The target was a DinB-like domain-containing protein from Paenibacillus, possibly a single domain of it. Its site was a mostly helical surface of aromatic and histidine side chains, bordered by polar and charged residues and several loops.

Target sequence: MNEKSQLLEEFKEWIRFVSEIREMDWQIKIAEDKWSVHDIVSHILLWDKYFFEAAIHPILNNTPVTLTHIDFNQFNQGAVEYGKTKTKEELIEMTIQYRNMILQSIESLEDDKFTKEYADGKFTVISYLRDFIWHDQHHIRQIDELKRRAM

The starting design was an 89-residue minibinder: GVDDAVDALQEALRNNNDEAIKRSYGDLKEAVEDEGVDDDLADELLAVMEKVVALIDAGDDGDDAKAALKRLRGLAFRLALRYQMARQN

Computed backbone of the complex, before any changes:
């Protein structure tokens, strides 16, 4: 399996994980004064939406990619607040939808666009996939640890 | 920690502040060691920062220095993104 195919399979894992934890109580917090499972899923969803719109979609349409002005703290708080307006089932559905749009878009990219630098070296499709897979695994570990402690 | 050190590096880069960039290298290296971070991205960032610090100390602002600084900005953005996406404020 080539690097592109391997990264896409690893990126898809979040869809399976979110489905697997459906029966879990998503209001449980990973620790005192930290996010709930619900907050984490909404957080990842909004980052998926942001990078699809700000980078992946522009790359598909041969339009500029710029990542110059983002307040990460404000963005993360907004993502958590957004999730409070959504049910678990809505978040699962949206997660599947956005992840599949991203997967299909990247799968369709010519090899030169997969490795090309955008936004003054801040973004490549490879680095995006690696960084998001890292981030997915970070939260998967938190939720798995929560499952063990909630016994 | 690494989170705070990366934020300081981003500010130093935004301001084009050579002395703050050099200070950020020491702080980030210490934070990575203290937290026991085993991460290829952090290792690459520190390696590029070491090069940038040496170029700053040499007063070198040629093409190699510009390329190293561009690489540094890209890596700093990525590491900040990882920690900011993981941060729960």

The binder met the target through its fourth helix and the short tail after it. Binder Phe77, Leu81 and Met85 lay against aromatic target residues, binder Arg78 and Arg82 paired with target Asp131, and the tail reached target Lys34 and Trp35. Each round edited the current lead, initially this design. All structures and binding changes here were predicted by a computational model, not observed in experiments.

Round 1 tried R78Y/R82P/Q88R. Besides their salt bridges to target Asp131, the two helix arginines touched target Ser127 and Trp134, while Gln88 in the tail rested on target Lys34 and Trp35. The edits were predicted to impair binding severely. The variant could not be placed reliably on the target, perhaps because both salt bridges were removed and proline disrupted the binding helix.

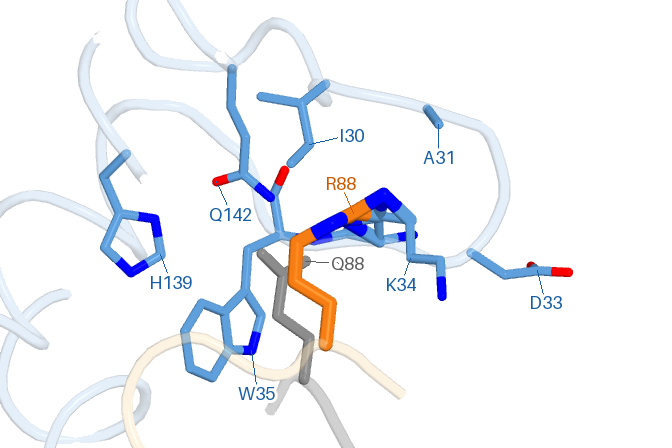
Q88R near target Lys34, Trp35 and His139, with the old side chain in gray, the new one in orange and target residues in blue. Here and below, any dashes link polar atoms that lie close in one sampled model; the text counts only contacts that most of the models share.

Round 2 made F77W/A80F in the fourth helix. Phe77 had touched target Leu67, Phe72 and Lys122, whereas Ala80 only grazed Phe72. This pair was predicted to improve binding and became the current lead. Trp77 lay against target Lys122 and Phe80 against target Phe72, though binder Lys70 left target Asp120. Larger rings plausibly buried more nonpolar surface, but neither edit was tested alone.

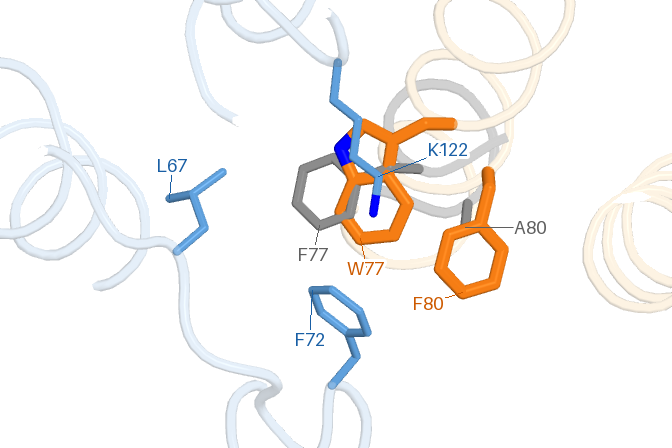
F77W/A80F with target Leu67, Phe72 and Lys122.

Round 3 combined D7E/W77F/Q84L. Asp7, in the first helix, had no steady partner, and Trp77 touched target Lys122. Gln84, late in the fourth helix, leaned on target Phe72 and made a backbone hydrogen bond to target Asn76. The prediction was for impaired binding. Glu7 brushed target Asn73, Phe77 kept Lys122, and Leu84 kept Phe72 without the hydrogen bond. Binder Leu81 lost target Trp47, and binder Met85 traded a backbone bond with target His135 for one with Asn76, suggesting a shifted helix.

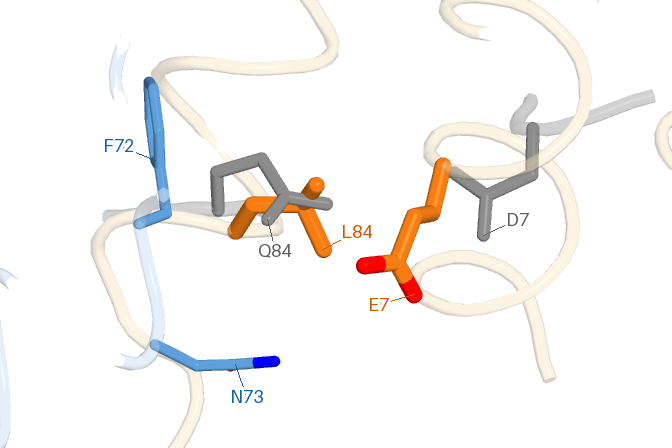
Q84L and D7E with target Phe72 and Asn73.

Round 4 tested Q84Y/Q88I. Gln84 sat on target Phe72, and Gln88 lay along target Lys34 and Trp35, hydrogen bonding to the latter's backbone. Together the edits were predicted to impair binding. Tyr84 additionally reached target Asn73 and Ile88 reached target Ile30, but the bond to Trp35 disappeared. Isoleucine's side chain cannot hydrogen bond, and the extra packing may not have repaid that loss or the added bulk at position 84.

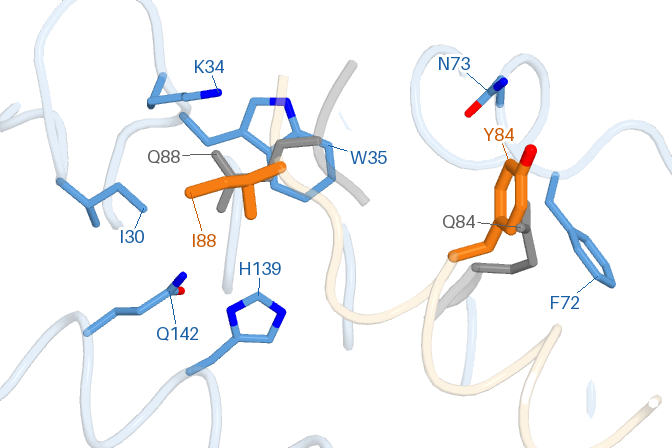
Q84Y/Q88I with target Ile30, Lys34, Trp35, Phe72 and Asn73.

In round 5 the edits were A47E/W77F/Q84L. Binder Ala47, in the third helix, made no lasting contact, while Trp77 touched target Lys122 and Gln84 touched target Phe72 and Asn76. Binding was predicted to be impaired. Glu47 found no partner, and Phe77 spread across target Phe51, Leu67 and Lys122. Despite those gains, binder Leu81 again lost target Trp47 and binder Met85 its bond to target His135, which may have mattered more.

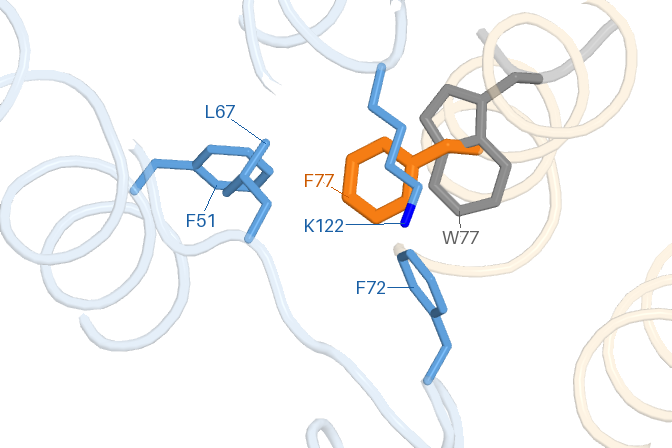
W77F among target Phe51, Leu67, Phe72 and Lys122.

Round 6 introduced R78I/R82T/R87E. Arg78 and Arg82 shared target Asp131, and Arg87 in the tail made a backbone hydrogen bond to target Asn76. The combination was predicted to impair binding greatly, and no dependable arrangement of the complex emerged. A likely reason was that neither isoleucine nor threonine could offer the aspartate a countercharge.

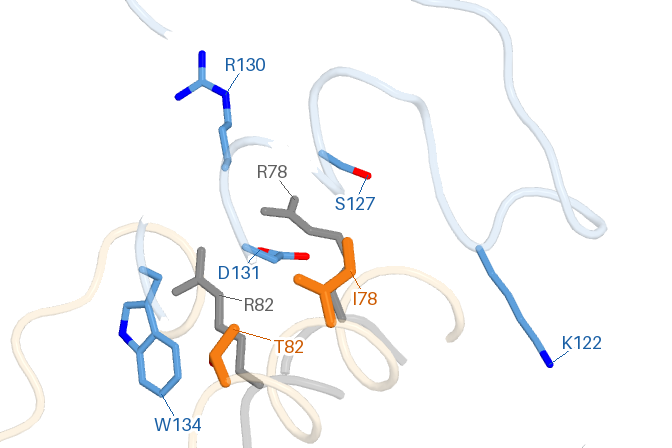
R78I/R82T laid onto the earlier design's pose, beside target Ser127, Asp131 and Trp134.

Round 7 applied W77F/Q84L, replacing the tryptophan on target Lys122 and the glutamine on target Phe72 and Asn76. The pair was predicted to impair binding. Phe77 touched target Phe51 and Lys122, Leu84 touched only Phe72, and binder Leu81 and Met85 suffered the same losses as in rounds 3 and 5. Those results therefore needed no contribution from D7E or A47E, although the two shared edits remained unseparated.

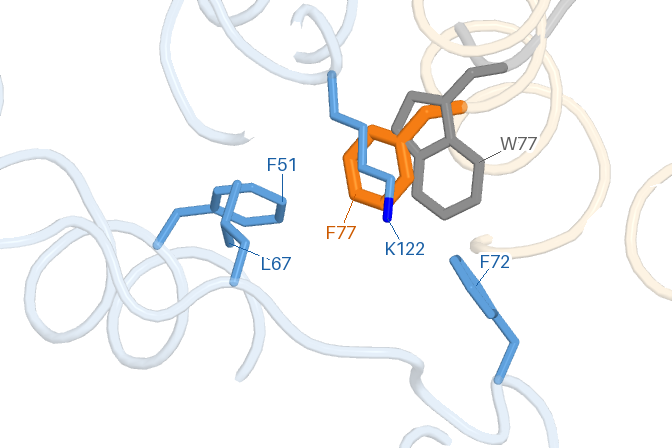
W77F beside target Phe51, Leu67, Phe72 and Lys122.

Round 8 tried Q84L/M85R/Q88R. Met85 sat among target Trp47, Phe132 and His135, with backbone hydrogen bonds to His43 and His135. Gln84 touched target Phe72, and Gln88 target Lys34 and Trp35. The edits were predicted to impair binding by a wide margin. Arg85 occupied the same pocket without the His135 bond, Leu84 only skimmed target Asn76, and Arg88 kept just its packing against Trp35. Burying a charge in a largely nonpolar pocket was probably costly, on top of the losses on either side.

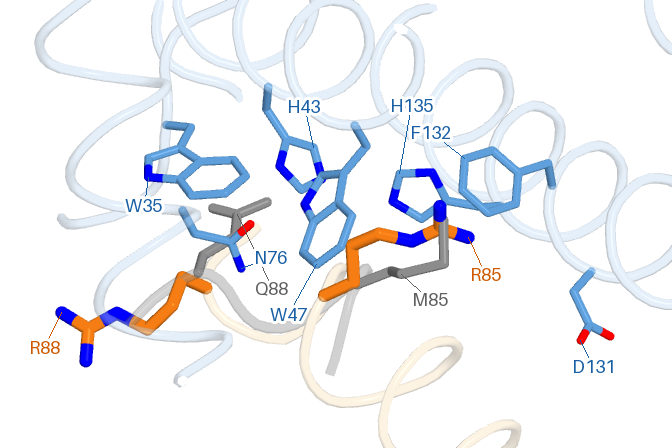
M85R/Q88R with target Trp35, His43, Trp47, Phe132 and His135.

Round 9 made R78M/R82E/N89D. The arginines were paired with target Asp131, and the binder's terminal Asn89 lightly brushed target Asn73 and Gln77. A large impairment of binding was predicted, with the binder's position left uncertain. Glutamate at 82 would have faced Asp131, plausibly turning attraction into repulsion.

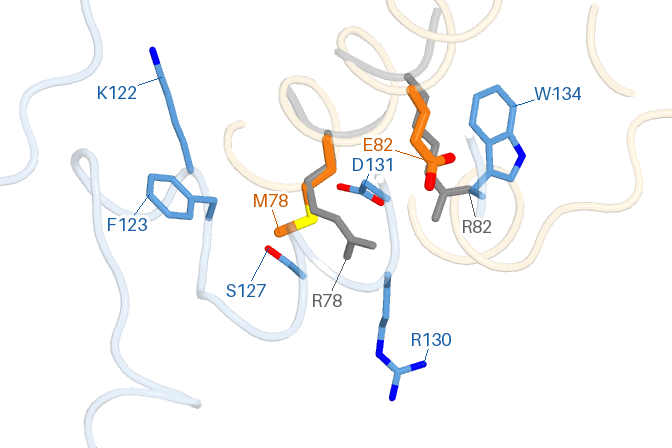
R78M/R82E laid onto the earlier design's pose, near target Ser127, Arg130, Asp131 and Trp134.

Round 10 brought in R78N/R82K/R87A. Beyond the salt bridges, Arg78 touched target Ser127 and Arg82 target Trp134, while Arg87 had its backbone bond to target Asn76. These edits were predicted to impair binding sharply, and they gave no trustworthy complex. Keeping a positive charge at 82 was not enough in this combination, possibly because lysine lacks arginine's flat end group, which suits both carboxylates and aromatic rings.

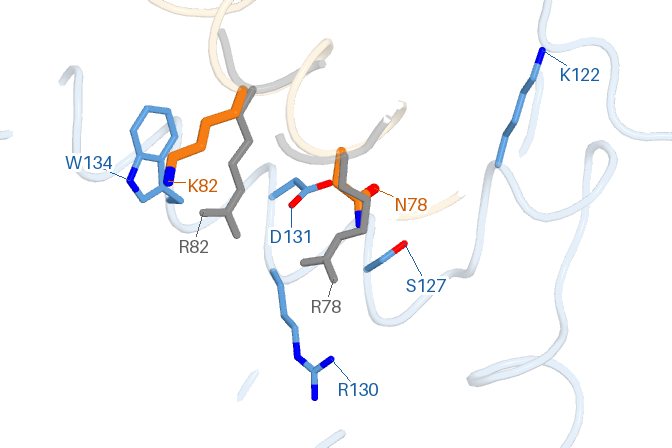
R78N/R82K with target Ser127, Asp131 and Trp134.

Round 11 tested L81M/Q84M/M85F. Leu81 touched target Trp47, Phe72 and Tyr128, Gln84 touched Phe72 and Asn76, and Met85 filled its aromatic pocket. The set was predicted to impair binding heavily. Met81 met target Phe51 and Phe72 but not Trp47, and Met84 preserved the glutamine's contacts. Phe85 stayed in the pocket and reached Phe51, but lost the backbone bond to target His135. A rigid ring may have fitted less well than flexible methionine, though its effect was not isolated.

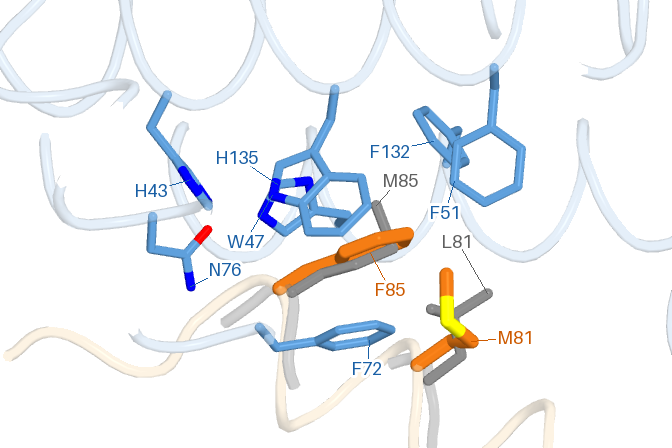
L81M/M85F among target Trp47, Phe51, Phe72, Phe132 and His135.

Round 12 paired F80L/N89L. Phe80 rested on target Phe72, and Asn89 made glancing contact with target Asn73 and Gln77. Impaired binding was the predicted result. Leu80 still touched Phe72, while Leu89 only grazed target Asp33, Lys34 and Asn73. The contacts explained little, though leucine may have covered the target's ring less well or been ill suited to the polar surroundings of the tail.

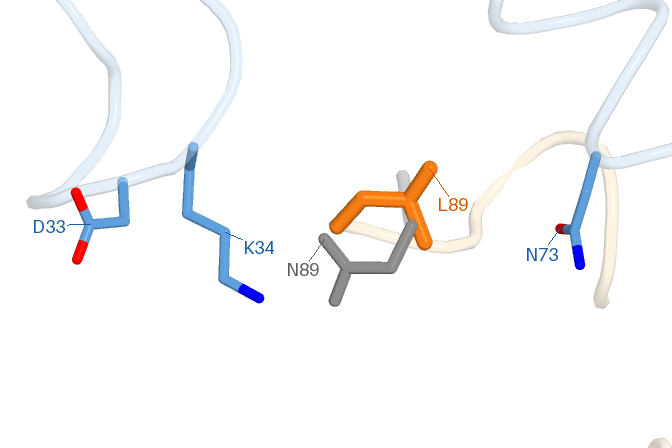
N89L near target Asp33, Lys34 and Asn73.

Round 13 applied R78L/R82V to the arginines that spanned target Ser127, Asp131 and Trp134. The change was predicted to impair binding severely, and the binder had no reliable placement. With nothing else edited, this was the clearest sign that the patch around Asp131 needed a polar or charged partner from at least one of these positions.

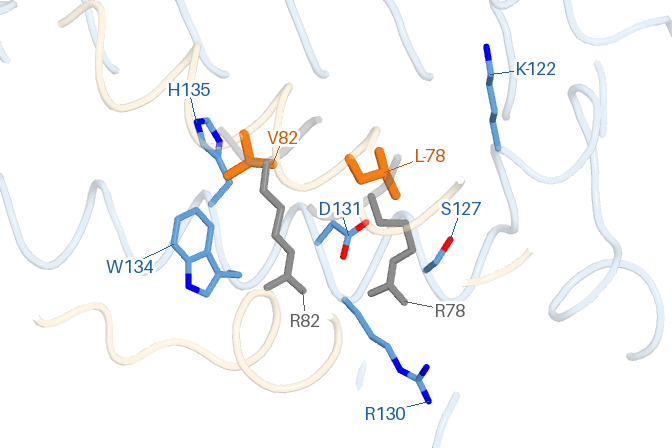
R78L/R82V with target Ser127, Asp131, Trp134 and His135.

Round 14 combined K70P/R78Y/R87K. Lys70, earlier in the fourth helix, formed a salt bridge with target Glu117, Arg78 formed one with target Asp131, and Arg87 had its backbone bond to target Asn76. Binding was predicted to be greatly impaired. No convincing complex formed even though binder Arg82 remained. Proline may have distorted the helix, compounding the removal of the salt bridges.

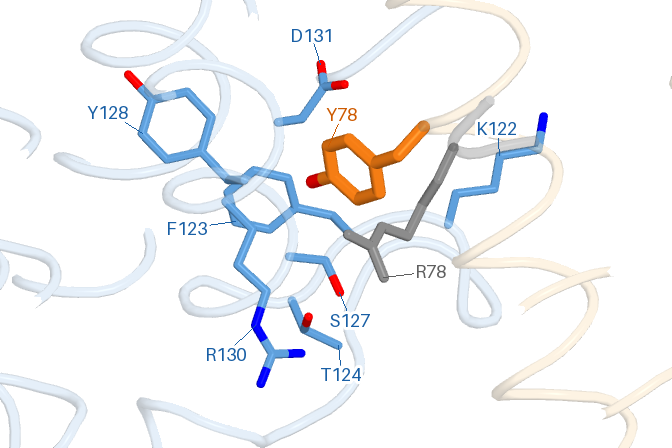
R78Y beside target Lys122, Ser127, Tyr128 and Asp131.

Round 15 tried R78V/F80V/A86P. Arg78 touched target Ser127 and Asp131, Phe80 touched target Phe72, and Ala86, at the helix's end, tucked against target Trp134 and His138. The edits were predicted to impair binding strongly, leaving the binding mode unresolved. Valine and proline both form helices poorly, so the backbone may have suffered along with the side-chain contacts.

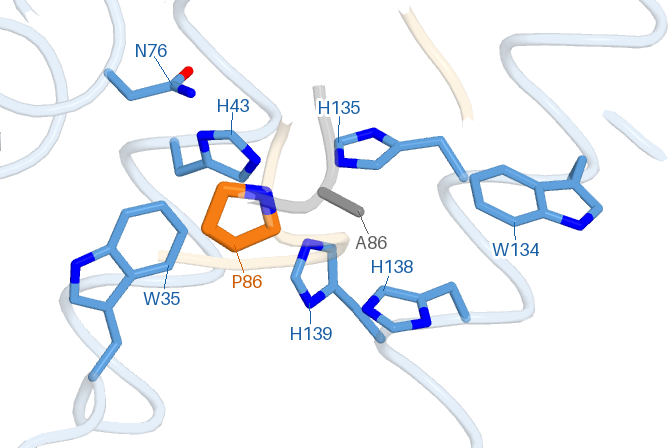
A86P laid onto the earlier design's pose, near target Trp134, His135 and His138.

Round 16 made R78S/L81M/Q84N. Arg78 touched target Ser127 and Asp131, Leu81 lay among target Trp47, Phe72 and Tyr128, and Gln84 touched target Phe72 and Asn76. The set was predicted to improve binding, and all three edits joined the current lead. Ser78 hydrogen bonded to Asp131, Met81 touched Trp47 and Phe72, and Asn84 retained the glutamine's contacts. Binder Trp77 also gained a hydrogen bond to target Tyr128, and binder Met85 reached Asp131. Shorter polar side chains may have let the helix settle closer while binder Arg82 supplied the salt bridge, but no single edit could be credited.

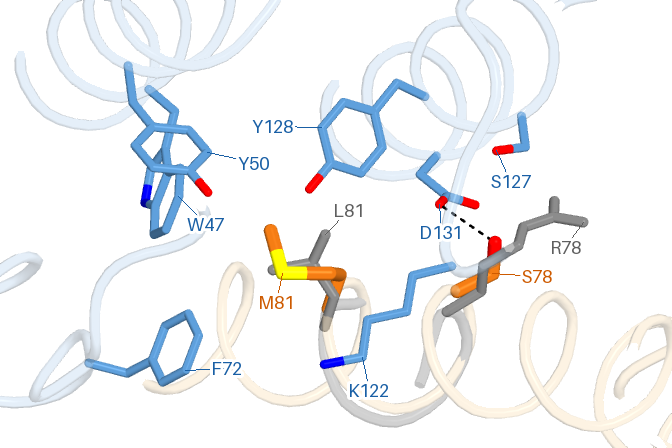
R78S/L81M with target Trp47, Phe72, Tyr128 and Asp131.

Round 17 tested S78R/F80A, replacing the serine bonded to target Asp131 and the ring on target Phe72. This was predicted to impair binding. Arg78 regained its salt bridge, but Ala80 made no steady contact. Binder Trp77 lost its bond to target Tyr128, and binder Lys70 its salt bridge to target Glu117. Either the missing ring or the arginine's bulk could have been responsible.

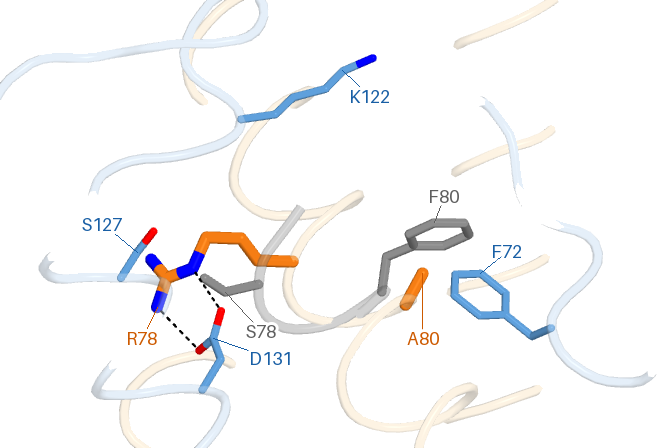
S78R/F80A with target Phe72, Lys122, Ser127 and Asp131.

Round 18 introduced M81L/N84L. Met81 touched target Trp47 and Phe72, and Asn84 touched target Phe72 and Asn76. The pair was predicted to impair binding greatly. Leu84 kept the asparagine's contacts, but Leu81 exchanged Trp47 for target Tyr128. Binder Met85 lost its backbone bond to target His135, and binder Ala86 left target Trp134. Every variant with Leu84 lacked that His135 bond, suggesting that leucine there unseated the helix's end.

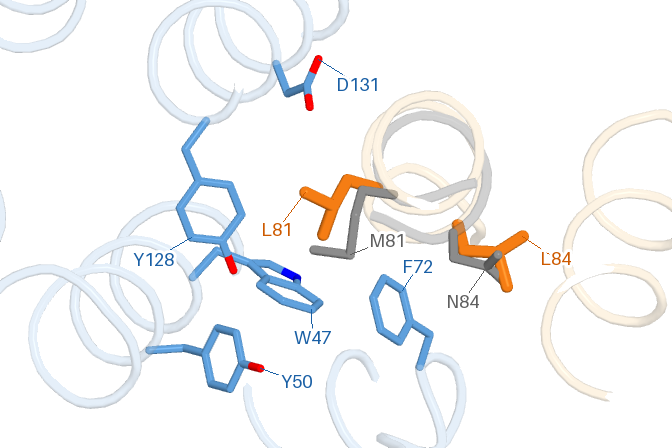
M81L/N84L with target Trp47, Tyr50, Phe72 and Tyr128.

The best design came from round 16, carried F77W/R78S/A80F/L81M/Q84N, and was predicted to bind far better than the start.

Final sequence: GVDDAVDALQEALRNNNDEAIKRSYGDLKEAVEDEGVDDDLADELLAVMEKVVALIDAGDDGDDAKAALKRLRGLAWSLFMRYNMARQN

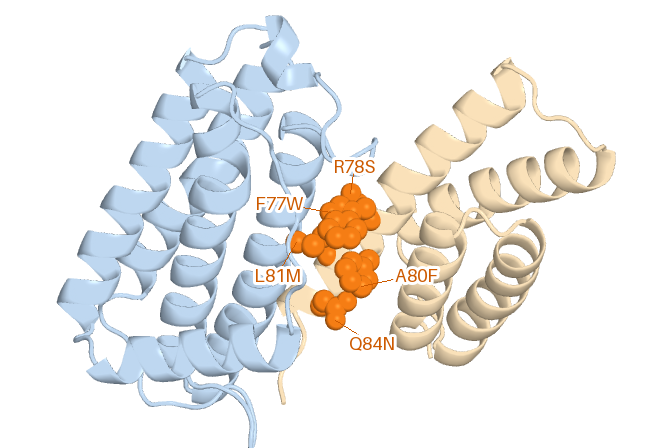
The whole final complex, with the target in pale blue, the binder in pale orange and side chains that differ from the start as orange spheres.

Overall, the predictions favored an unbroken fourth helix presenting large nonpolar side chains to the target's aromatic surface. In the best design these were Trp77 against target Leu67, Lys122 and Tyr128, Phe80 on target Phe72, Met81 against target Trp47 and Phe72, and Met85 in the pocket of target Trp47, Phe132 and His135. Small Ala86 fitted beside target Trp134 and His138.

Around that core they favored polar partners: Arg82 and a small hydrogen-bonding Ser78 for target Asp131, Lys70 for target Glu117, an amide side chain at binder position 84, and Gln88 for the backbone of target Trp35. They disfavored variants with proline in the helix, with both Arg78 and Arg82 replaced, with leucine or other bulky hydrophobic residues at 84, or with arginine or phenylalanine at 85. Because the edits always came in groups, these preferences applied more firmly to combinations than to any single residue.